Target, egg-white cystatin from Sauria: EEGEGKLPGFPRPMNPNDPGVRRAARFGVYRYNNSSNDIFLFKESRITKAMVQVVRGLKYMLNVEIGRTVCDKRGHSNLDSCDFQKKKKLCYFEVWTIPWLQRVQVLLALCH

Starting binder, a nanobody (VHH): EVQLVESGGGLVQAGGSLRLSCVASGIISDDDVLAWYRQPPGNERDWVATILDEATEYADSVKGRFTVSRDNAKNTLYLQMNSLEPEDTATYYCWDFSKNIWGQGTLVTVSS

Here is the predicted structure of the unmutated complex.
């Protein structure tokens, strides 16, 4: 057994490259963009830390660096194709997923 | 290795207030994601509040009654708990998400 989170219900480390982690980070970014006053869309640039907690589903806990992109919020841009500008923010996201219900909910989005 | 030590717990009457402290043995910075969790007797550990820099979020059950804050100069995280209810009875833990370390906990008992 390795590290913290051996007990049931404790957060456990997760590989930042895990597809579930990447998907959860993108939902956090959608939440940020919906509340942001910036005219450009932000996109996840680097997931620096990820943890997962088994609850009723999976709760992802993520530190995500997000970067401002050249894509205008009012456009119809695919975020994946948007190039980065220089402005970055550090965010903490908690994203709850219930795969068997195909449900995803952003519980927390704190950025600075 | 950084350690977190909670204090300020105790026995209090319903409607009362307590202020919990969590002192880190090392430096905490605005980039550290810090949180309070609580574990009611015989139950799982529940999220209470999270702070990143000046941004905060709270569980619905405590919103408006509890306030999380930090003093980086003192390496301390605080939880001001007002209008306490018997359902707030729990061992309260602080958590540094960035370093994945937990405190040992401080017991809060709220009597009717």
């Amino acid at each position: 057994e390795e590290g913290e989170g051996k007990l049931p219900g404790f957060p456990r480390p997760m590989n930042p490259n895990d597809p579930g982690v990447r998907r959860a980070a993108r939902f956090g970014v959608y939440r940020y963009n919906n509340s942001s006053n910036d005219i450009f869309l932000f996109k996840e640039s680097r997931i620096t830390k990820a943890m997962v907690q088994v609850v009723r589903g999976l709760k992802y806990m993520l530190n995500v660096e997000i970067g401002r992109t050249v894509c205008d919020k009012r456009g119809h841009s695919n975020l994946d194709s948007c190039d980065f500008q220089k402005k970055k923010k550090l965010c903490y996201f908690e994203v709850w997923t219930i795969p068997w219900l195909q449900r995803v909910q952003v519980l927390l989005a704190l950025c600075h | 290795e950084v350690q977190l030590v909670e204090s300020g717990g105790g026995l209090v009457q319903a409607g009362g207030s307590l202020r919990l402290s969590c002192v880190a043995s090392g430096i905490i910075s605005d980039d550290d994601v810090l949180a309070w969790y609580r574990q009611p007797p015989g139950n799982e550990r529940d999220w209470v509040a999270t702070i990143l820099d000046e941004a905060t979020e709270y569980a619905d059950s405590v919103k408006g009654r509890f306030t999380v804050s930090r003093d980086n100069a003192k390496n301390t995280l605080y939880l001001q708990m007002n209008s306490l209810e018997p359902e707030d009875t729990a061992t309260y833990y602080c958590w540094d998400f960035s370093k994945n370390i937990w405190g040992q906990g401080t017991l809060v008992t709220v009597s009717s």

The site is a largely hydrophobic face of the target's β-strands, with a neighbouring loop carrying Phe10 and Pro11. From the binder's CDR3, Trp95 and Phe97 cover target Met51 and Met61. Its CDR2 lies across target Tyr92, Leu108, Leu110 and the terminal His112, while its framework residues Arg45 and Trp47 meet target Phe10 and Leu108, respectively. Numbering is sequential along each chain rather than by an antibody scheme, and all substitutions are in the binder. All structures and binding effects are computed estimates that await experimental testing.

## Mutant 1

Binding with Thr50Ile + Asp53Leu is predicted to worsen relative to the starting design. Binder Thr50 originally rests against target Tyr92 and Leu110, and Asp53 hydrogen-bonds to target His112. Leucine cannot make that side-chain bond, but the mutant has no reliable pose from which to establish a cause.

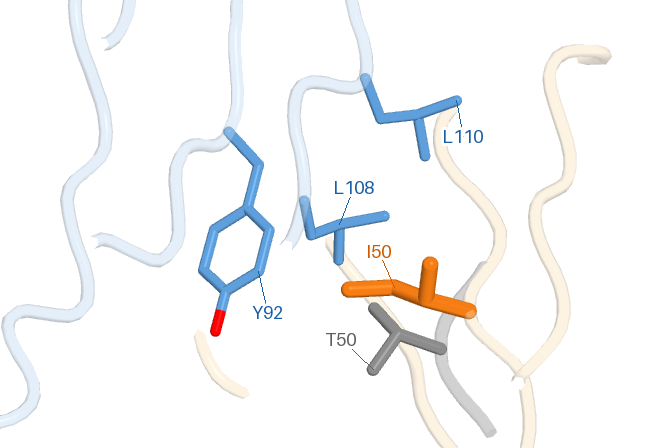
Thr50Ile near target Tyr92, Leu108 and Leu110, with the old side chain gray, the new one orange and target residues blue. Here and below, any dashes link polar atoms that lie close in one sampled model; the discussion ignores those that don't recur across predictions.

## Mutant 2

Phe97Tyr + Ser98Glu sends predicted binding sharply down against the starting design. Binder Phe97 sits among target Lys49, Met51, Met61, Leu62, Asn63 and Tyr92, while Ser98 only grazes Lys49 and Asn63. The pair adds a hydroxyl and a charge here, and with the new pose uncertain, neither can be singled out.

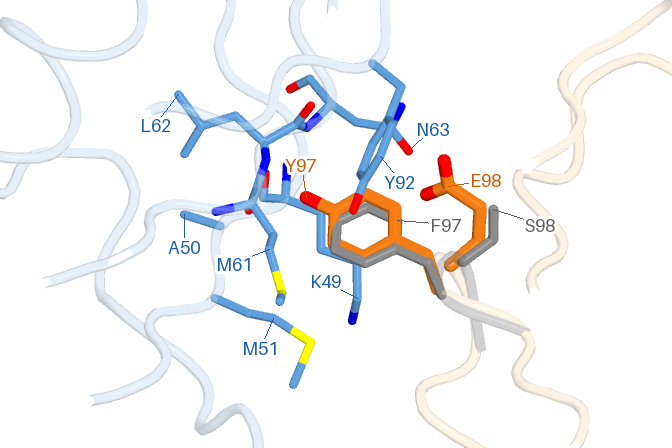
Phe97Tyr + Ser98Glu overlaid on the earlier pose, near target Lys49, Met61 and Asn63.

## Mutant 3

The binder bearing Leu52Val + Asp53Leu is expected to engage the target far less tightly than the starting design does. Binder Leu52 reaches target Cys91, Leu110 and His112. The shorter valine may fall short of them while position 53 again loses its hydrogen-bonding group, although no dependable pose confirms this.

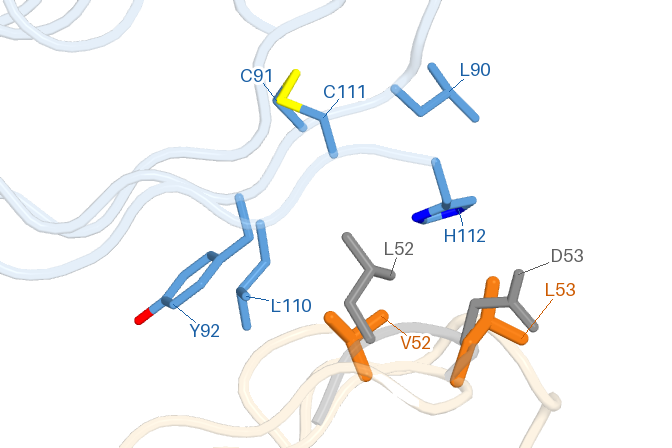
Leu52Val + Asp53Leu near target Cys91, Leu110 and His112.

## Mutant 4

Binding with Thr50Asp + Leu52Ile + Ala55Gly + Phe97Leu is computed to worsen greatly, leaving the starting design ahead. The original residues at 50, 52 and 55 all touch target Leu110. Placing a charge there, trimming position 55 and removing the ring at 97 could each weaken nonpolar packing; the new contacts are unresolved.

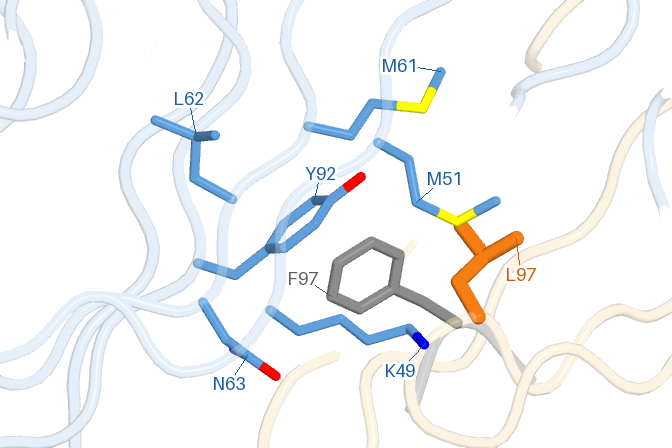
Phe97Leu overlaid on the earlier pose, near target Met51, Met61 and Tyr92.

## Mutant 5

With Val33Leu + Asp53Tyr, predicted binding falls far below that of the starting design. Binder Val33, in CDR1, lies against target Tyr92, where a longer side chain may not fit. Tyrosine also replaces the aspartate bonded to target His112, and without a settled pose the effects cannot be separated.

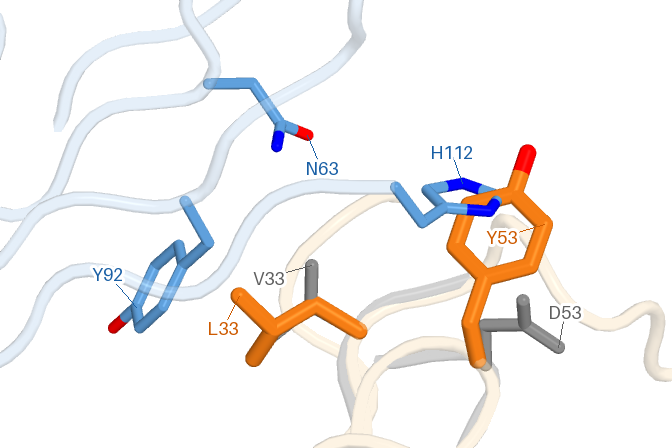
Val33Leu + Asp53Tyr overlaid on the earlier pose, near target Asn63, Tyr92 and His112.

## Mutant 6

The binder bearing Asp31Ser + Phe97Tyr is modelled to engage the target much less tightly than the starting design does. Binder Asp31 touches target Leu90 and hydrogen-bonds to His112, which serine may be too short to reach. The ring at 97 changes too, and no trustworthy pose emerges.

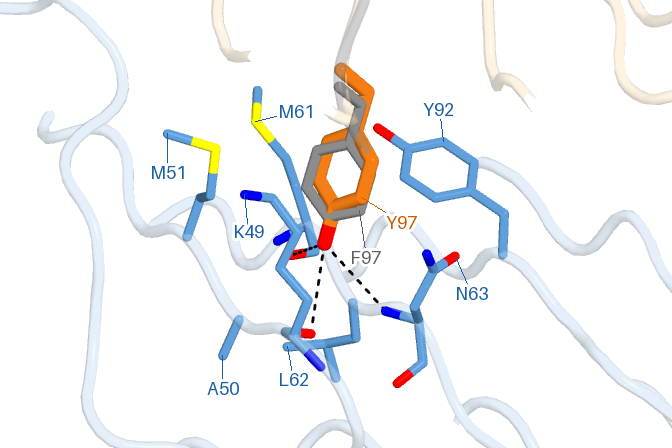
Phe97Tyr near target Lys49, Met51, Met61 and Tyr92.

## Mutant 7

Binding with Ser98Pro + Asn100Ala is predicted to worsen markedly from the starting design. Proline restricts the CDR3 backbone immediately after binder Phe97, and alanine shortens a residue that meets target Met51. Either might unsettle the loop, but the mutant cannot be placed reliably.

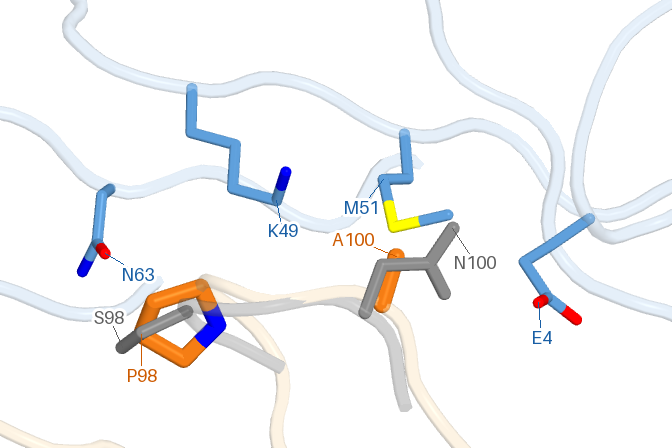
Ser98Pro + Asn100Ala overlaid on the earlier pose, near target Lys49, Met51 and Asn63.

## Mutant 8

Thr50Trp + Leu52Asn + Thr56Ser + Phe97Val brings computed binding far down against the starting design. Binder Thr56 only brushes target Leu110, so the other substitutions are likelier causes: bulk against target Tyr92, polarity beside Leu110, and a smaller group over the methionines. The pose is too uncertain to distinguish them.

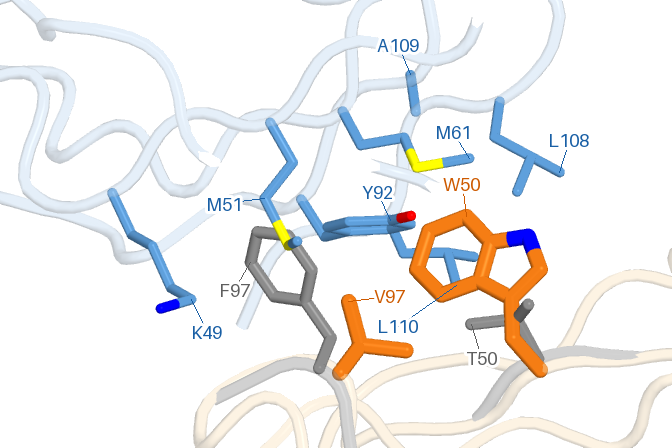
Thr50Trp + Phe97Val overlaid on the earlier pose, near target Met61, Tyr92 and Leu110.

## Mutant 9

The binder bearing Asp30Ser + Phe97Tyr + Ser98Asn + Lys99Arg is expected to engage the target less tightly than the starting design does. It adopts a different pose. Binder Tyr97 leaves the methionines for target Gly20, Leu58 and Pro99, with hydrogen bonds to Arg23 and Tyr60, and Asn98 bonds to target Asp18. Binder position 30 now skims target Arg12 instead of His112, and position 99 still has no steady partner. These contacts apparently do not compensate for the original interface.

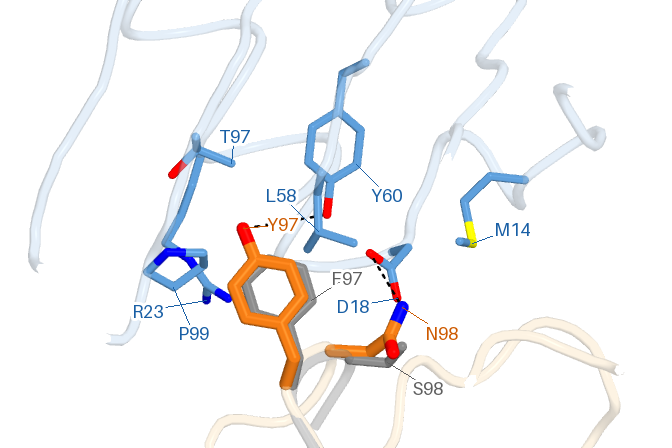
Phe97Tyr + Ser98Asn with the old binder overlaid on the new pose, near target Asp18, Arg23 and Tyr60.

## Mutant 10

Binding with Asp30Gln + Glu57Asp + Phe97Asp + Asn100Ala is predicted to worsen from the starting design. Binder Glu57, which lies along target Leu108 and Leu110, is shortened, and a carboxylate replaces the ring over target Met51 and Met61. Burying that charge is plausibly costly, though the new contacts are undetermined.

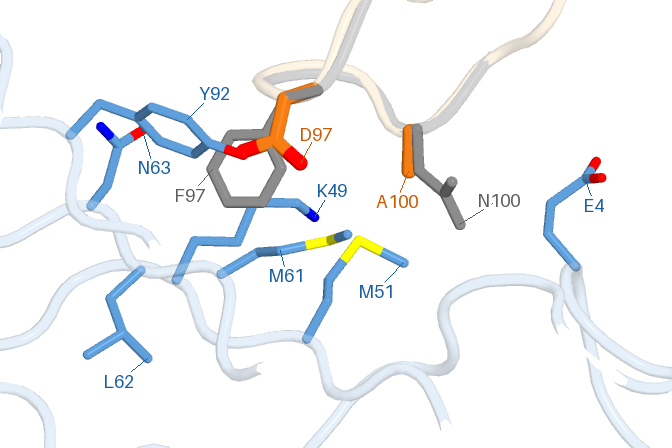
Phe97Asp + Asn100Ala overlaid on the earlier pose, near target Lys49, Met51 and Met61.

## Mutant 11

With Asp30Phe + Asp31Tyr + Phe97Asp + Asn100Asp, modelled binding drops steeply against the starting design. Aspartate again replaces the central ring, and CDR1 gains aromatic bulk while giving up the aspartate bonded to target His112. No clear pose shows which matters more.

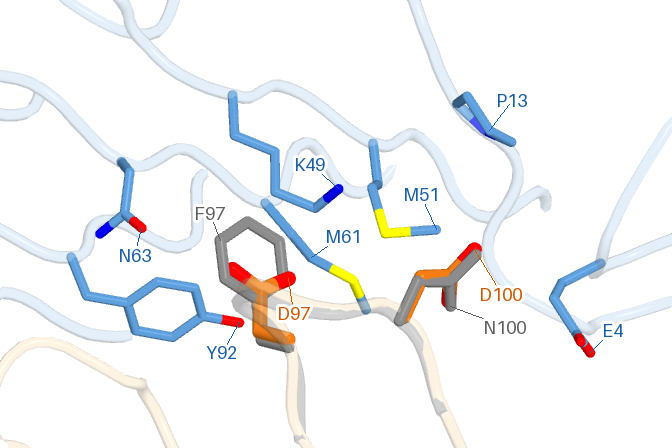
Phe97Asp + Asn100Asp overlaid on the earlier pose, near target Lys49, Met51 and Met61.

## Mutant 12

The binder bearing Asp30Ala + Leu52Phe is predicted to engage the target more tightly than the starting design does. Binder Phe52 keeps leucine's contacts with target Cys91, Leu110 and His112 and extends to Leu90 and Tyr92. Position 30 merely grazes target His112 before and after, so broader nonpolar coverage by the ring is the likelier explanation. Both substitutions are carried forward.

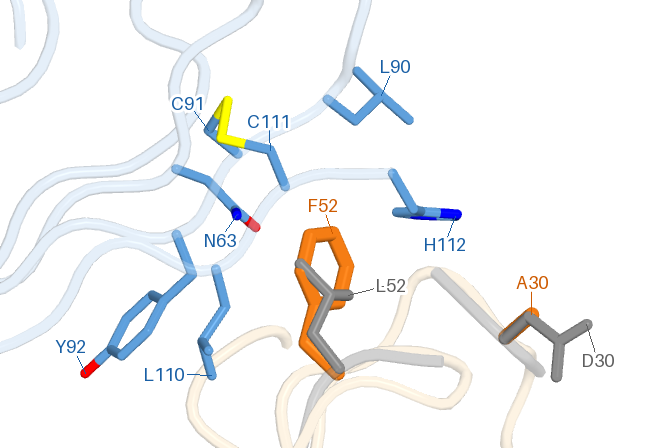
Asp30Ala + Leu52Phe near target Leu90, Cys91, Tyr92 and Leu110.

## Mutant 13

Binding with Asp53Tyr + Phe97Tyr is computed to improve greatly over mutant 12, the best design so far. Binder Tyr53 trades the hydrogen bond to target His112 for packing against His112 and Leu90, and binder Glu54 now bonds to the histidine. Binder Tyr97 still covers the methionines and hydrogen-bonds to the backbone of target Lys49 and Met61, while the backbone of binder Ser98 bonds to Lys49. Binder Arg45 loses target Phe10, and Phe52 loses His112.

Both substitutions are kept. Each appeared earlier in weaker-ranked mutants, so their effects probably depend on the accompanying residues.

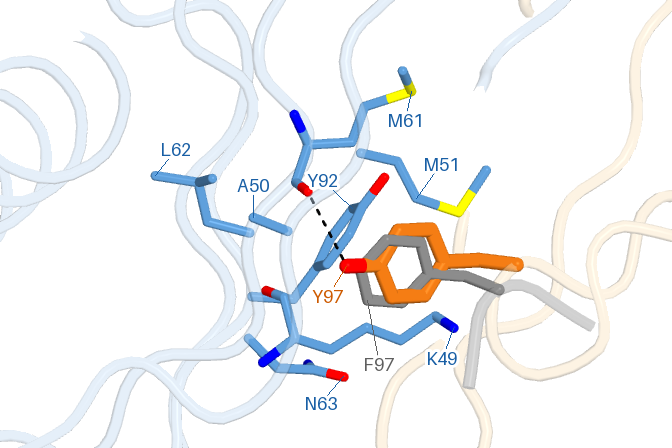
Phe97Tyr near target Lys49, Ala50, Met51 and Met61.

## Mutant 14

Phe52Leu + Ala55Ser + Glu57Asp + Tyr97Phe takes predicted binding far below mutant 13. Binder Leu52 no longer reaches target Tyr92, Tyr53 slips from target Leu90, and Phe97 lacks tyrosine's hydrogen bonds. Binder Asp57 retains target Leu108, and Ser55 gains a bond to the backbone of target Cys111, evidently too little to offset the losses.

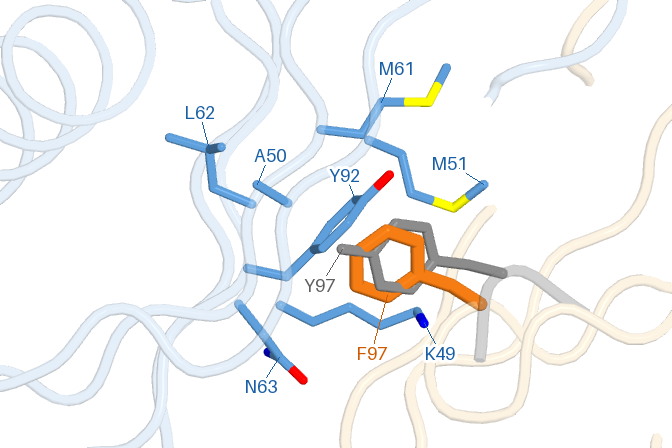
Tyr97Phe near target Lys49, Met51, Met61 and Asn63.

## Mutant 15

The binder bearing Glu54Ser + Ala55Leu + Tyr97Phe + Asn100Asp is expected to engage the target more tightly than mutant 13 does. Binder Leu55 extends alanine's contact with target Leu110 to Cys111 and His112, while Ser54 gives up the histidine. Binder Phe97 exchanges tyrosine's hydrogen bonds for contact with target Leu62 and Asn63. Binder Asp100 stays against target Met51 but loses asparagine's bond to the Pro11 backbone.

A gain despite these lost bonds suggests that added nonpolar packing matters more, although Leu55 is not tested alone. All four substitutions are carried forward.

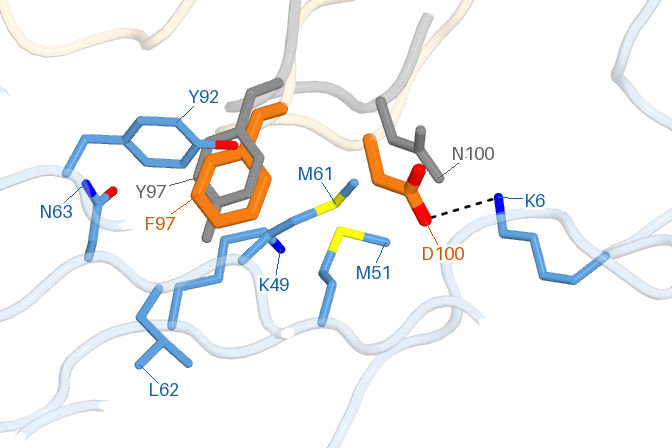
Tyr97Phe + Asn100Asp near target Lys49, Met51 and Met61.

## Mutant 16

Binding with Phe52Gly + Asp100Glu is predicted to worsen severely from mutant 15, the best design so far. Glycine removes the ring spanning target Leu90, Cys91, Tyr92 and Leu110, while glutamate lengthens the side chain beside target Met51. The missing ring seems the larger disturbance, but the pose is unresolved.

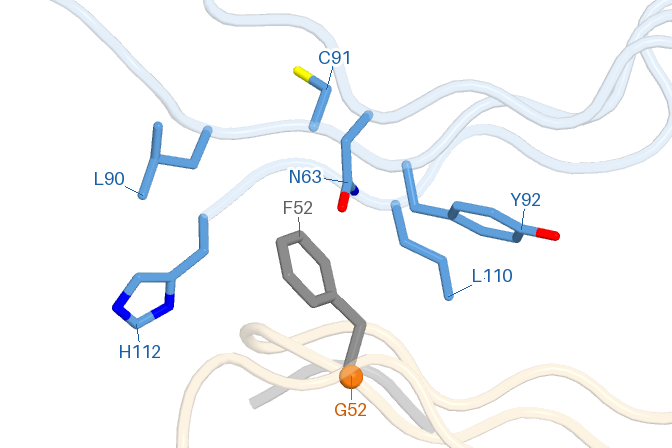
Phe52Gly overlaid on the earlier pose, near target Leu90, Tyr92 and Leu110.

## Mutant 17

With Phe52Leu + Tyr53Asp, computed binding is far down against mutant 15. These starting residues both lose target Leu90, and Leu52 also loses Cys91 and Tyr92, touching only Leu110 and His112. Binder Asp31 regains target Leu90 and its bond to His112 without rescuing the result. This supports the value of the aromatic pair, without dividing the credit between its members.

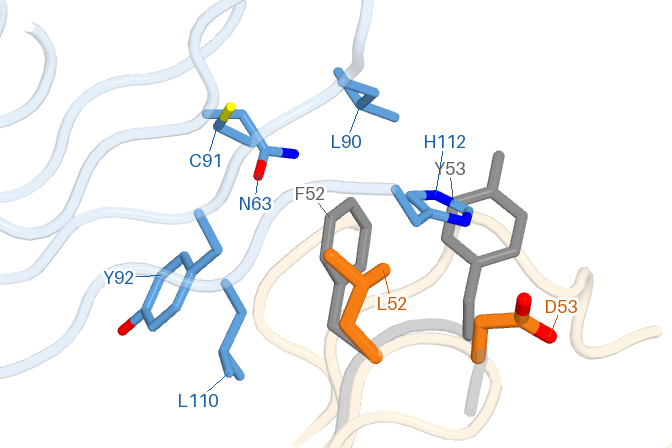
Phe52Leu + Tyr53Asp near target Leu90, Tyr92, Leu110 and His112.

## Mutant 18

The binder bearing Thr50Gly + Leu55Trp is modelled to engage the target far less tightly than mutant 15 does. Glycine removes the side chain that meets target Tyr92, and tryptophan may be too large for leucine's place against target Leu110, Cys111 and His112. No reliable pose is available to check either idea.

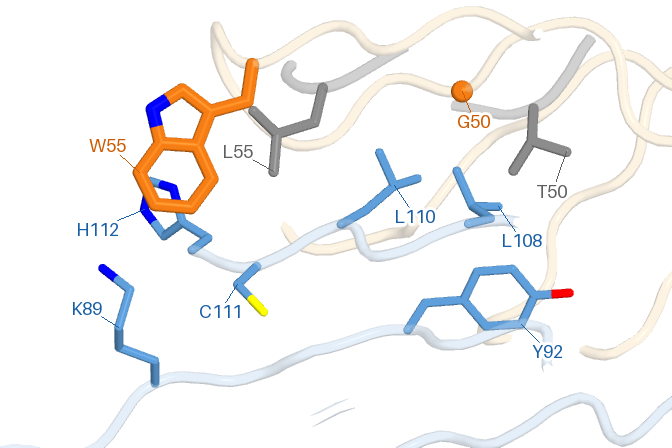
Thr50Gly + Leu55Trp overlaid on the earlier pose, near target Tyr92, Leu110 and His112.

## Final design and target preferences

Mutant 15 is the best overall, with a confidently modelled interface and far stronger predicted binding than the starting design. It carries Asp30Ala + Leu52Phe + Asp53Tyr + Glu54Ser + Ala55Leu + Asn100Asp.

Final sequence: EVQLVESGGGLVQAGGSLRLSCVASGIISADDVLAWYRQPPGNERDWVATIFYSLTEYADSVKGRFTVSRDNAKNTLYLQMNSLEPEDTATYYCWDFSKDIWGQGTLVTVSS

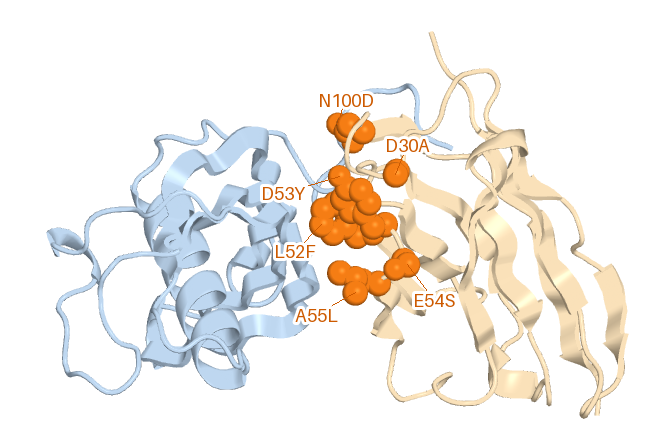
The final complex, with the target pale blue, the binder pale orange and side chains that differ from the start as orange spheres.

The predictions favor broad nonpolar coverage of the target's strand face. In the binder's CDR2, that means phenylalanine at 52 across target Leu90, Cys91, Tyr92 and Leu110, tyrosine at 53 against Leu90 and His112, and leucine at 55 along the target's last residues. In CDR3, they favor an aromatic residue at 97, phenylalanine or in a suitable background tyrosine, beside Trp95 over target Met51 and Met61. Binder Val33 and Thr50 flank target Tyr92, Trp47 and Glu57 meet target Leu108, and Arg45 and Trp102 meet target Phe10.

The predictions disfavor smaller residues at binder position 52, nonaromatic residues at 97, proline at 98 and tryptophan at 55, and every mutant that replaces Thr50 ranks lower. Hydrogen bonds to target His112 appear dispensable when packing is extended. Because every mutant combines substitutions, each of these preferences remains an inference.